Biochemist: The target is the quinol monooxygenase YgiN from Pseudomonadota, with this sequence: MTIIVAGKLLLKAGMREEFIEKSIPAILLARQNKACVDFSVSPDSVDANRVNIFEQWTTEEALTKFRDSGPESDTLSMVEVVDIKEFTL

The binder is a nanobody, numbered sequentially along its chain, and starts as: DVQLQESGGGLVQAGGSLRLSCAASGSPLAFLTVGWWRQAPGKEREFVARINVNGDISLADSVKGRFTISIDSAENTLALQMNRLKPEDTAVYYCFASLLGPYWGQGTQVTVSS

Predicted starting complex, target first:
Amino acid sequence: MTIIVAGKLLLKAGMREEFIEKSIPAILLARQNKACVDFSVSPDSVDANRVNIFEQWTTEEALTKFRDSGPESDTLSMVEVVDIKEFTL
Amino acid sequence: DVQLQESGGGLVQAGGSLRLSCAASGSPLAFLTVGWWRQAPGKEREFVARINVNGDISLADSVKGRFTISIDSAENTLALQMNRLKPEDTAVYYCFASLLGPYWGQGTQVTVSS
Repeated sequence: MTIIVAGKLLLKAGMREEFIEKSIPAILLARQNKACVDFSVSPDSVDANRVNIFEQWTTEEALTKFRDSGPESDTLSMVEVVDIKEFTL
Repeated sequence: DVQLQESGGGLVQAGGSLRLSCAASGSPLAFLTVGWWRQAPGKEREFVARINVNGDISLADSVKGRFTISIDSAENTLALQMNRLKPEDTAVYYCFASLLGPYWGQGTQVTVSS
């Protein structure tokens, strides 16, 4: 089973650098999970207030456990729009 | 800042119903993974219900057919309708919202008397 989580976040003006910096602990934790093939939070090359999300997981169970029990973070307060979807291949 | 506030808990007799609500401020819930966990005295926190970013609903086996989870996007609230309650459902119920990791509410007590 392959699960892709992909899309974009639009951030409050001026927040992108802080958002990415504060996301690093979650990225590192995900990349240490054997069910996580890849996990990235990347600045968009055109829109300065946008980050692009890509995650690949081998099981739905691992993805949901990560979402439910990862480190608490205040990154959500920087986000204005979430446009992310899950794809099961 | 993001804040989650649960309400609707209380004391109810077995077989009864309660509706929990979780009001969110600081971020829209509609595009996040959202849900409910519960913790009974002396037990570990356990999963109850979740809505993922696609809108797909997952329920713990122990509550399937009895609990319903929903989002009211206009009010930015998450609800848990709990029917045919059992004493085993007694717990503190926590709502959560998650992007890269979770934000938790403070919890609301549900007590089901026999």

How does it sit?

Structural biologist: All structures here are computed, and every change in binding is a model's prediction rather than a measurement. The binder's CDR3 lies against target residues R67 to G70 and reaches hydrophobic side chains, including L9, F19 and F39. CDR1 covers the target's L76 and V82, while CDR2 meets its D68, K85 and E86.

Biochemist: The first round is Y103->E in CDR3. The tyrosine rests on the target's L76 and hydrogen-bonds to its S73 backbone.

Structural biologist: This is expected to help, and it becomes the running best. Glutamate hydrogen-bonds to the backbone of the target's T75 and L76. A carboxylate suits backbone NH groups, which probably outweighs the like charge of nearby D74.

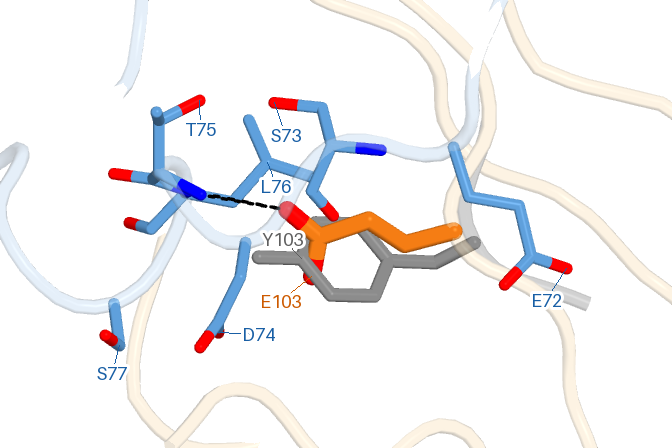
Y103->E beside target residues E72 to S77, with the old side chain gray, the new one orange and the target blue. The close-ups each come from a single predicted structure, whose polar contacts are dashed; only those that persist from model to model count as bonds in the text.

Biochemist: What about L29->I in CDR1, where leucine has no steady contact with the target?

Structural biologist: Predicted binding is about the same, so leucine stays. Isoleucine finds no lasting contact either.

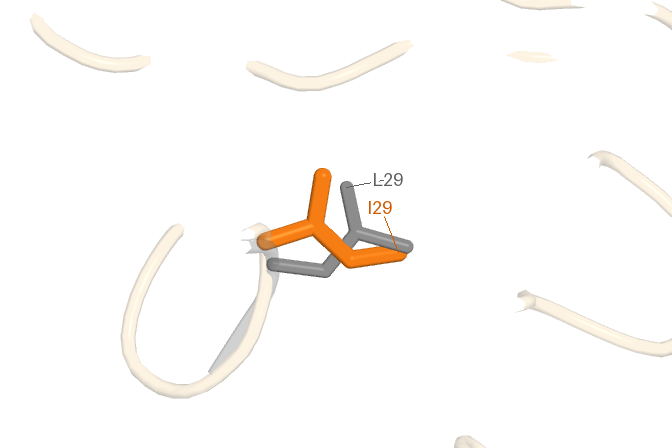
L29->I, with no target residue close enough to draw.

Biochemist: And P102->T in CDR3? Proline lies against the target's D68 and G70 and shares a backbone hydrogen bond with S73.

Structural biologist: That should hurt badly, and we keep proline. Threonine bonds to the target's R67 backbone, but the binder's L99 loses the target's F19. Proline's ring may hold the loop in shape.

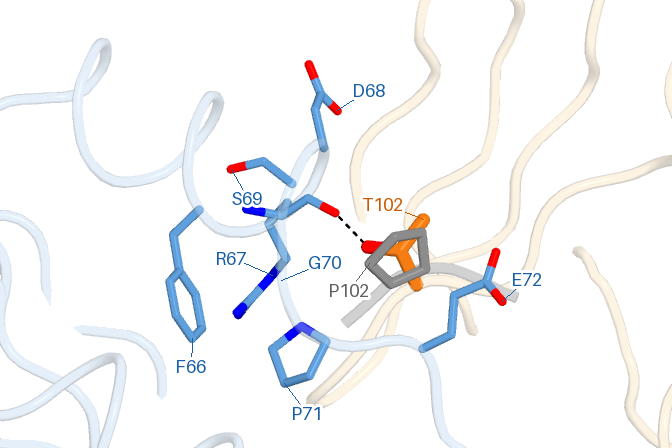
P102->T with target residues F66 to E72.

Biochemist: Next is L99->W in CDR3, where leucine nestles among the target's L9, F19 and L76.

Structural biologist: It is expected to hurt, so leucine remains. Tryptophan reaches the target's V41, I53 and I84 but leaves L76, and the binder's S98 loses some contact with R67. The bulk may displace its neighbours.

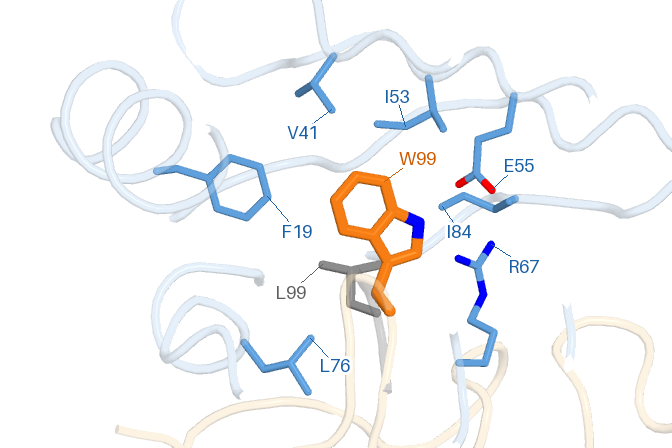
L99->W among target residues including F19, V41, I53 and I84.

Biochemist: S58->T changes a CDR2 serine with no regular target partner. What happens?

Structural biologist: No real change is expected, and the running best stands. Threonine also stays clear of the target.

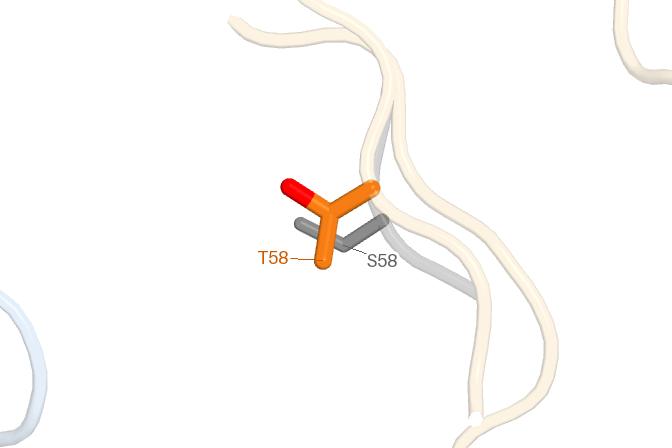
S58->T, with no target residue within drawing range.

Biochemist: How does P102->Y fare, replacing the proline against the target's D68 and G70?

Structural biologist: The prediction is that it hurts greatly, so it is dropped. Tyrosine spreads along target residues R67 to P71 and keeps the S73 backbone bond, yet the binder's W37 loses its bond to D68. Added contact apparently cannot replace proline's shape.

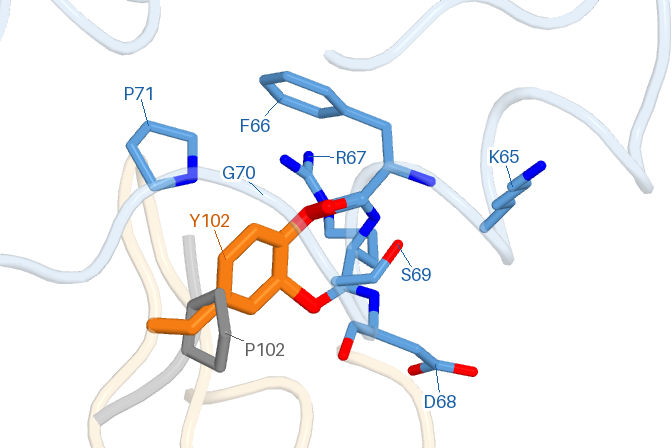
P102->Y along target residues K65 to P71.

Biochemist: Then comes V53->K in CDR2. Valine sits against the target's K85 and E86.

Structural biologist: Expect it to hurt severely; valine stays. Lysine only grazes the target's I84 and K85. It probably fits less snugly, and K85 may repel it.

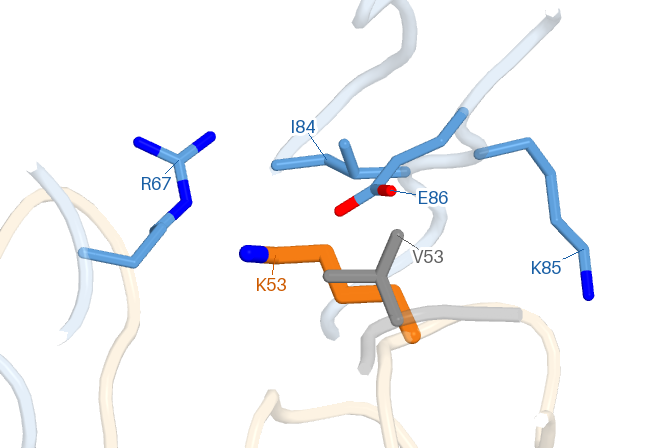
V53->K near target residues I84, K85 and E86.

Biochemist: What of P102->E, at the proline touching the target's D68, G70 and S73?

Structural biologist: This is predicted to hurt heavily and is set aside. Glutamate bonds to the backbone of the target's S69 and G70, but the binder's L99 and L100 lose F19 and S23 respectively. Again, the loop seems to shift.

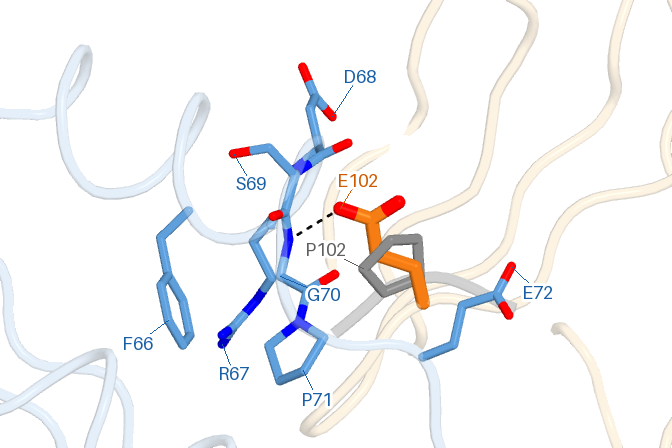
P102->E beside target residues F66 to E72.

Biochemist: L32->I alters a CDR1 leucine that touches the target's L76 and V82.

Structural biologist: That one should help, and it joins E103 in the running best. Isoleucine has the same partners, so the contacts don't clearly explain the gain. Its branching may fit this hydrophobic patch better.

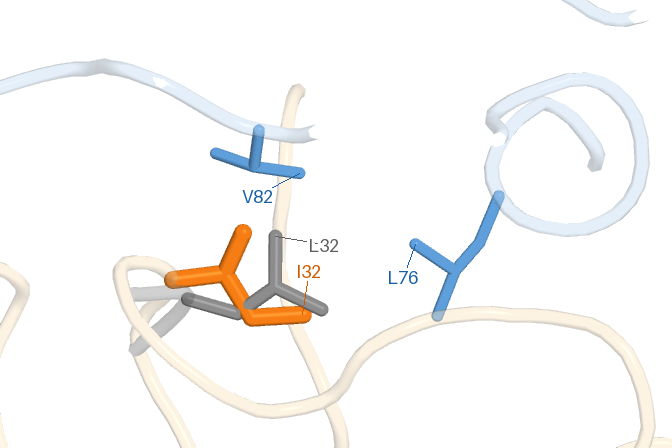
L32->I against target residues L76 and V82.

Biochemist: How about N52->K in CDR2? Asparagine now just brushes the target's E60 and E86.

Structural biologist: It comes out about neutral in the prediction, so asparagine stays. Lysine forms a salt bridge with the target's E60, while the binder's N54 loses its bond to the E86 backbone. The two may cancel.

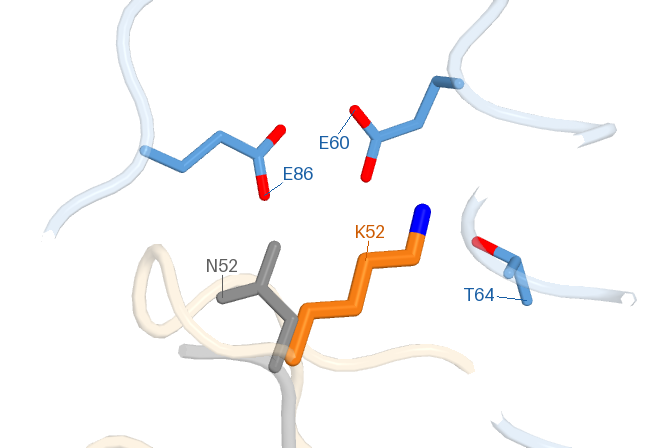
N52->K with target residues E60, T64 and E86.

Biochemist: And R50->H in CDR2? Arginine touches the target's T64 and forms a salt bridge with D68.

Structural biologist: We expect that to hurt, and arginine is retained. Histidine reaches both residues, but a hydrogen bond replaces the salt bridge. Being mostly uncharged, it is probably a poorer partner for aspartate.

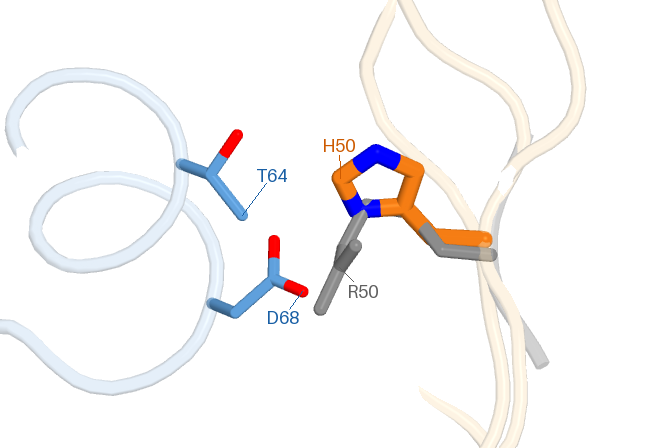
R50->H facing target residues T64 and D68.

Biochemist: N54->H replaces a CDR2 asparagine that hydrogen-bonds to the target's E86 backbone.

Structural biologist: It is expected to hurt a great deal and is not kept. Histidine bonds to the E86 side chain instead, and the binder's V53 loses the target's I84 and K85. The backbone bond may position CDR2 along this strand.

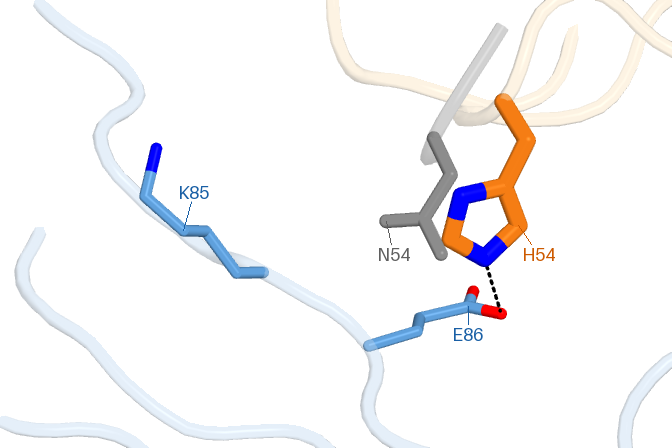
N54->H beside target residues K85 and E86.

Biochemist: What about G101->T in CDR3? Glycine makes only glancing contact with the target's R67, P71 and S73.

Structural biologist: The model expects this to help, and the running best takes it on. Threonine settles against the target's F66, G70 and P71, bonding to the P71 backbone and, through its own backbone, to S73. It likely fills empty space and steadies the loop.

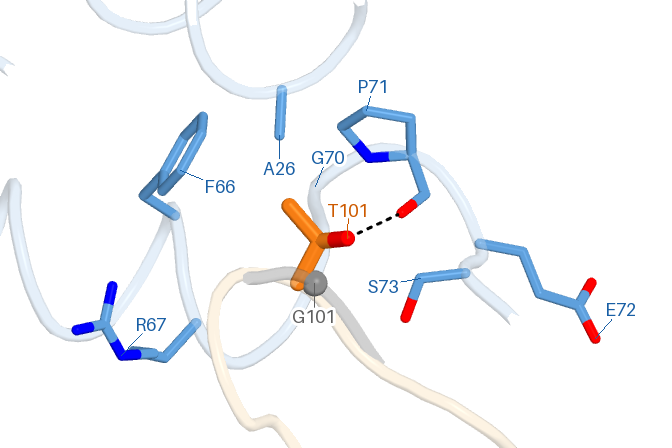
G101->T among target residues including F66, G70, P71 and S73.

Biochemist: E103->Y restores the starting residue. Glutamate touches the target's S73, D74 and L76 and bonds to the T75 and L76 backbone.

Structural biologist: Going back is predicted to hurt, so glutamate stays. Tyrosine merely leans on the target's D74, and the binder's T101 loses its bond to S73. That supports the backbone bonds as the source of glutamate's advantage.

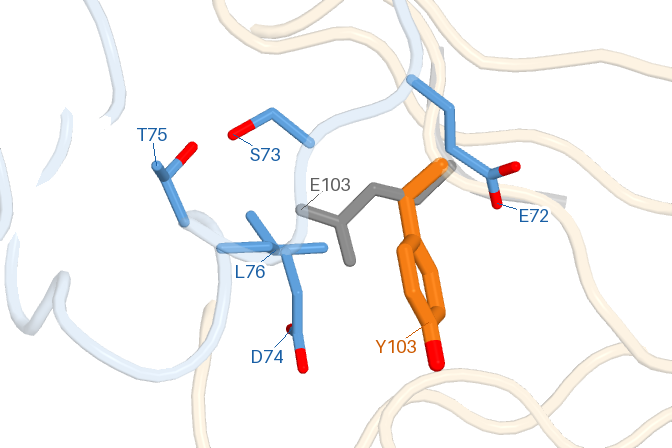
E103->Y beside target residues E72 to L76.

Biochemist: P102->T returns, now beside T101. Here proline lies along the target's D68 to G70 and bonds to the S73 backbone.

Structural biologist: Once more it should hurt badly, and proline remains. Threonine bonds to the backbone of the target's R67 and P71, while the binder's L99 loses F19. The new neighbour doesn't seem to make proline dispensable.

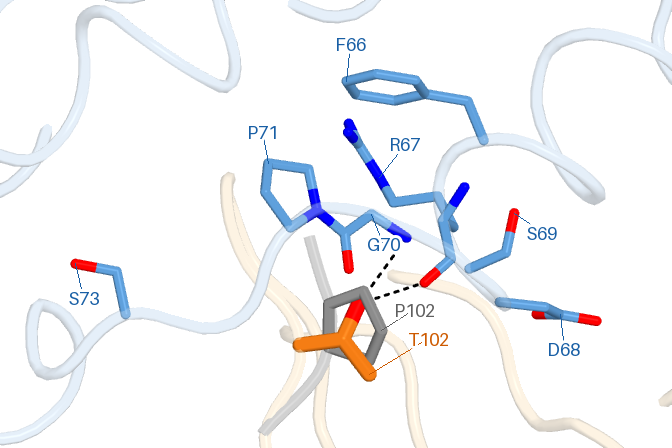
P102->T with target residues F66 to P71 and S73.

Biochemist: And P28->L in CDR1, where proline touches the target's E80?

Structural biologist: Little difference is predicted, and it is not adopted. Leucine reaches the target's L76, V79 and V82, but the binder's G26 and S27 lose hydrogen bonds to K12 and L76 respectively. It looks like an even trade.

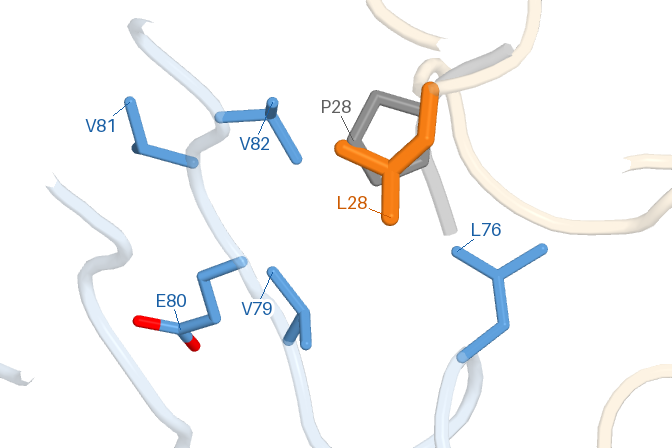
P28->L near target residues L76 and V79 to V82.

Biochemist: What does P102->Y do with T101 present, replacing the proline along the target's D68 to G70?

Structural biologist: It is expected to hurt sharply, leaving the running best unchanged. Tyrosine lies along the target's S69 to E72, while the binder's S98, L99 and L100 give up contacts with R67 or F19. CDR3 appears to rearrange.

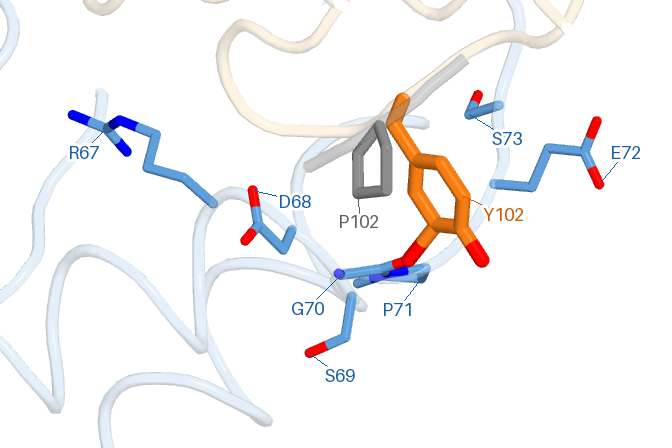
P102->Y along target residues R67 to S73.

Biochemist: And P102->H, at that same proline with its backbone bond to the target's S73?

Structural biologist: This too should hurt greatly, so proline stays. Histidine touches the target's S69 and G70, and the backbone bond moves to P71. The binder's L99 loses F19, and T101 loses F66. Since every replacement tried fares poorly, proline's constrained backbone is the likeliest explanation.

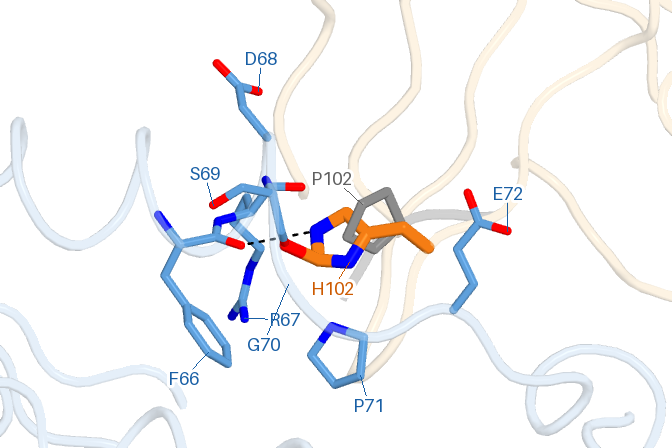
P102->H beside target residues F66 to E72.

Biochemist: Which design is best overall?

Structural biologist: The one carrying Y103->E, L32->I and G101->T. It is predicted to bind far better than the start, with a confidently modelled interface. Its sequence is: DVQLQESGGGLVQAGGSLRLSCAASGSPLAFITVGWWRQAPGKEREFVARINVNGDISLADSVKGRFTISIDSAENTLALQMNRLKPEDTAVYYCFASLLTPEWGQGTQVTVSS

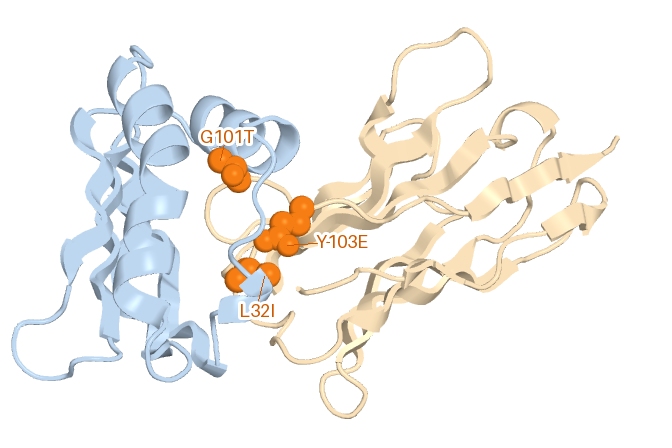
The final complex, with the target pale blue, the binder pale orange and the changed side chains as orange spheres.

Biochemist: So what does this target want from a binder?

Structural biologist: The predictions favor a CDR3 that follows the target's backbone from R67 to L76, with threonine at binder position 101, proline at 102 and glutamate at 103. They prefer leucine at 99 against the target's L9 and F19, and isoleucine at 32 against L76 and V82. In CDR2, they favor arginine at 50 for the target's D68, compact valine at 53, and asparagine at 54 for the E86 backbone.

Above all, they argue against replacing the binder's P102, or putting lysine at 53 or histidine at 54. Tryptophan at 99, histidine at 50 and tyrosine at 103 are also disfavored. The substitutions tried at 28, 29, 52 and 58 make little predicted difference, and new contacts seem to offer little when they displace existing ones.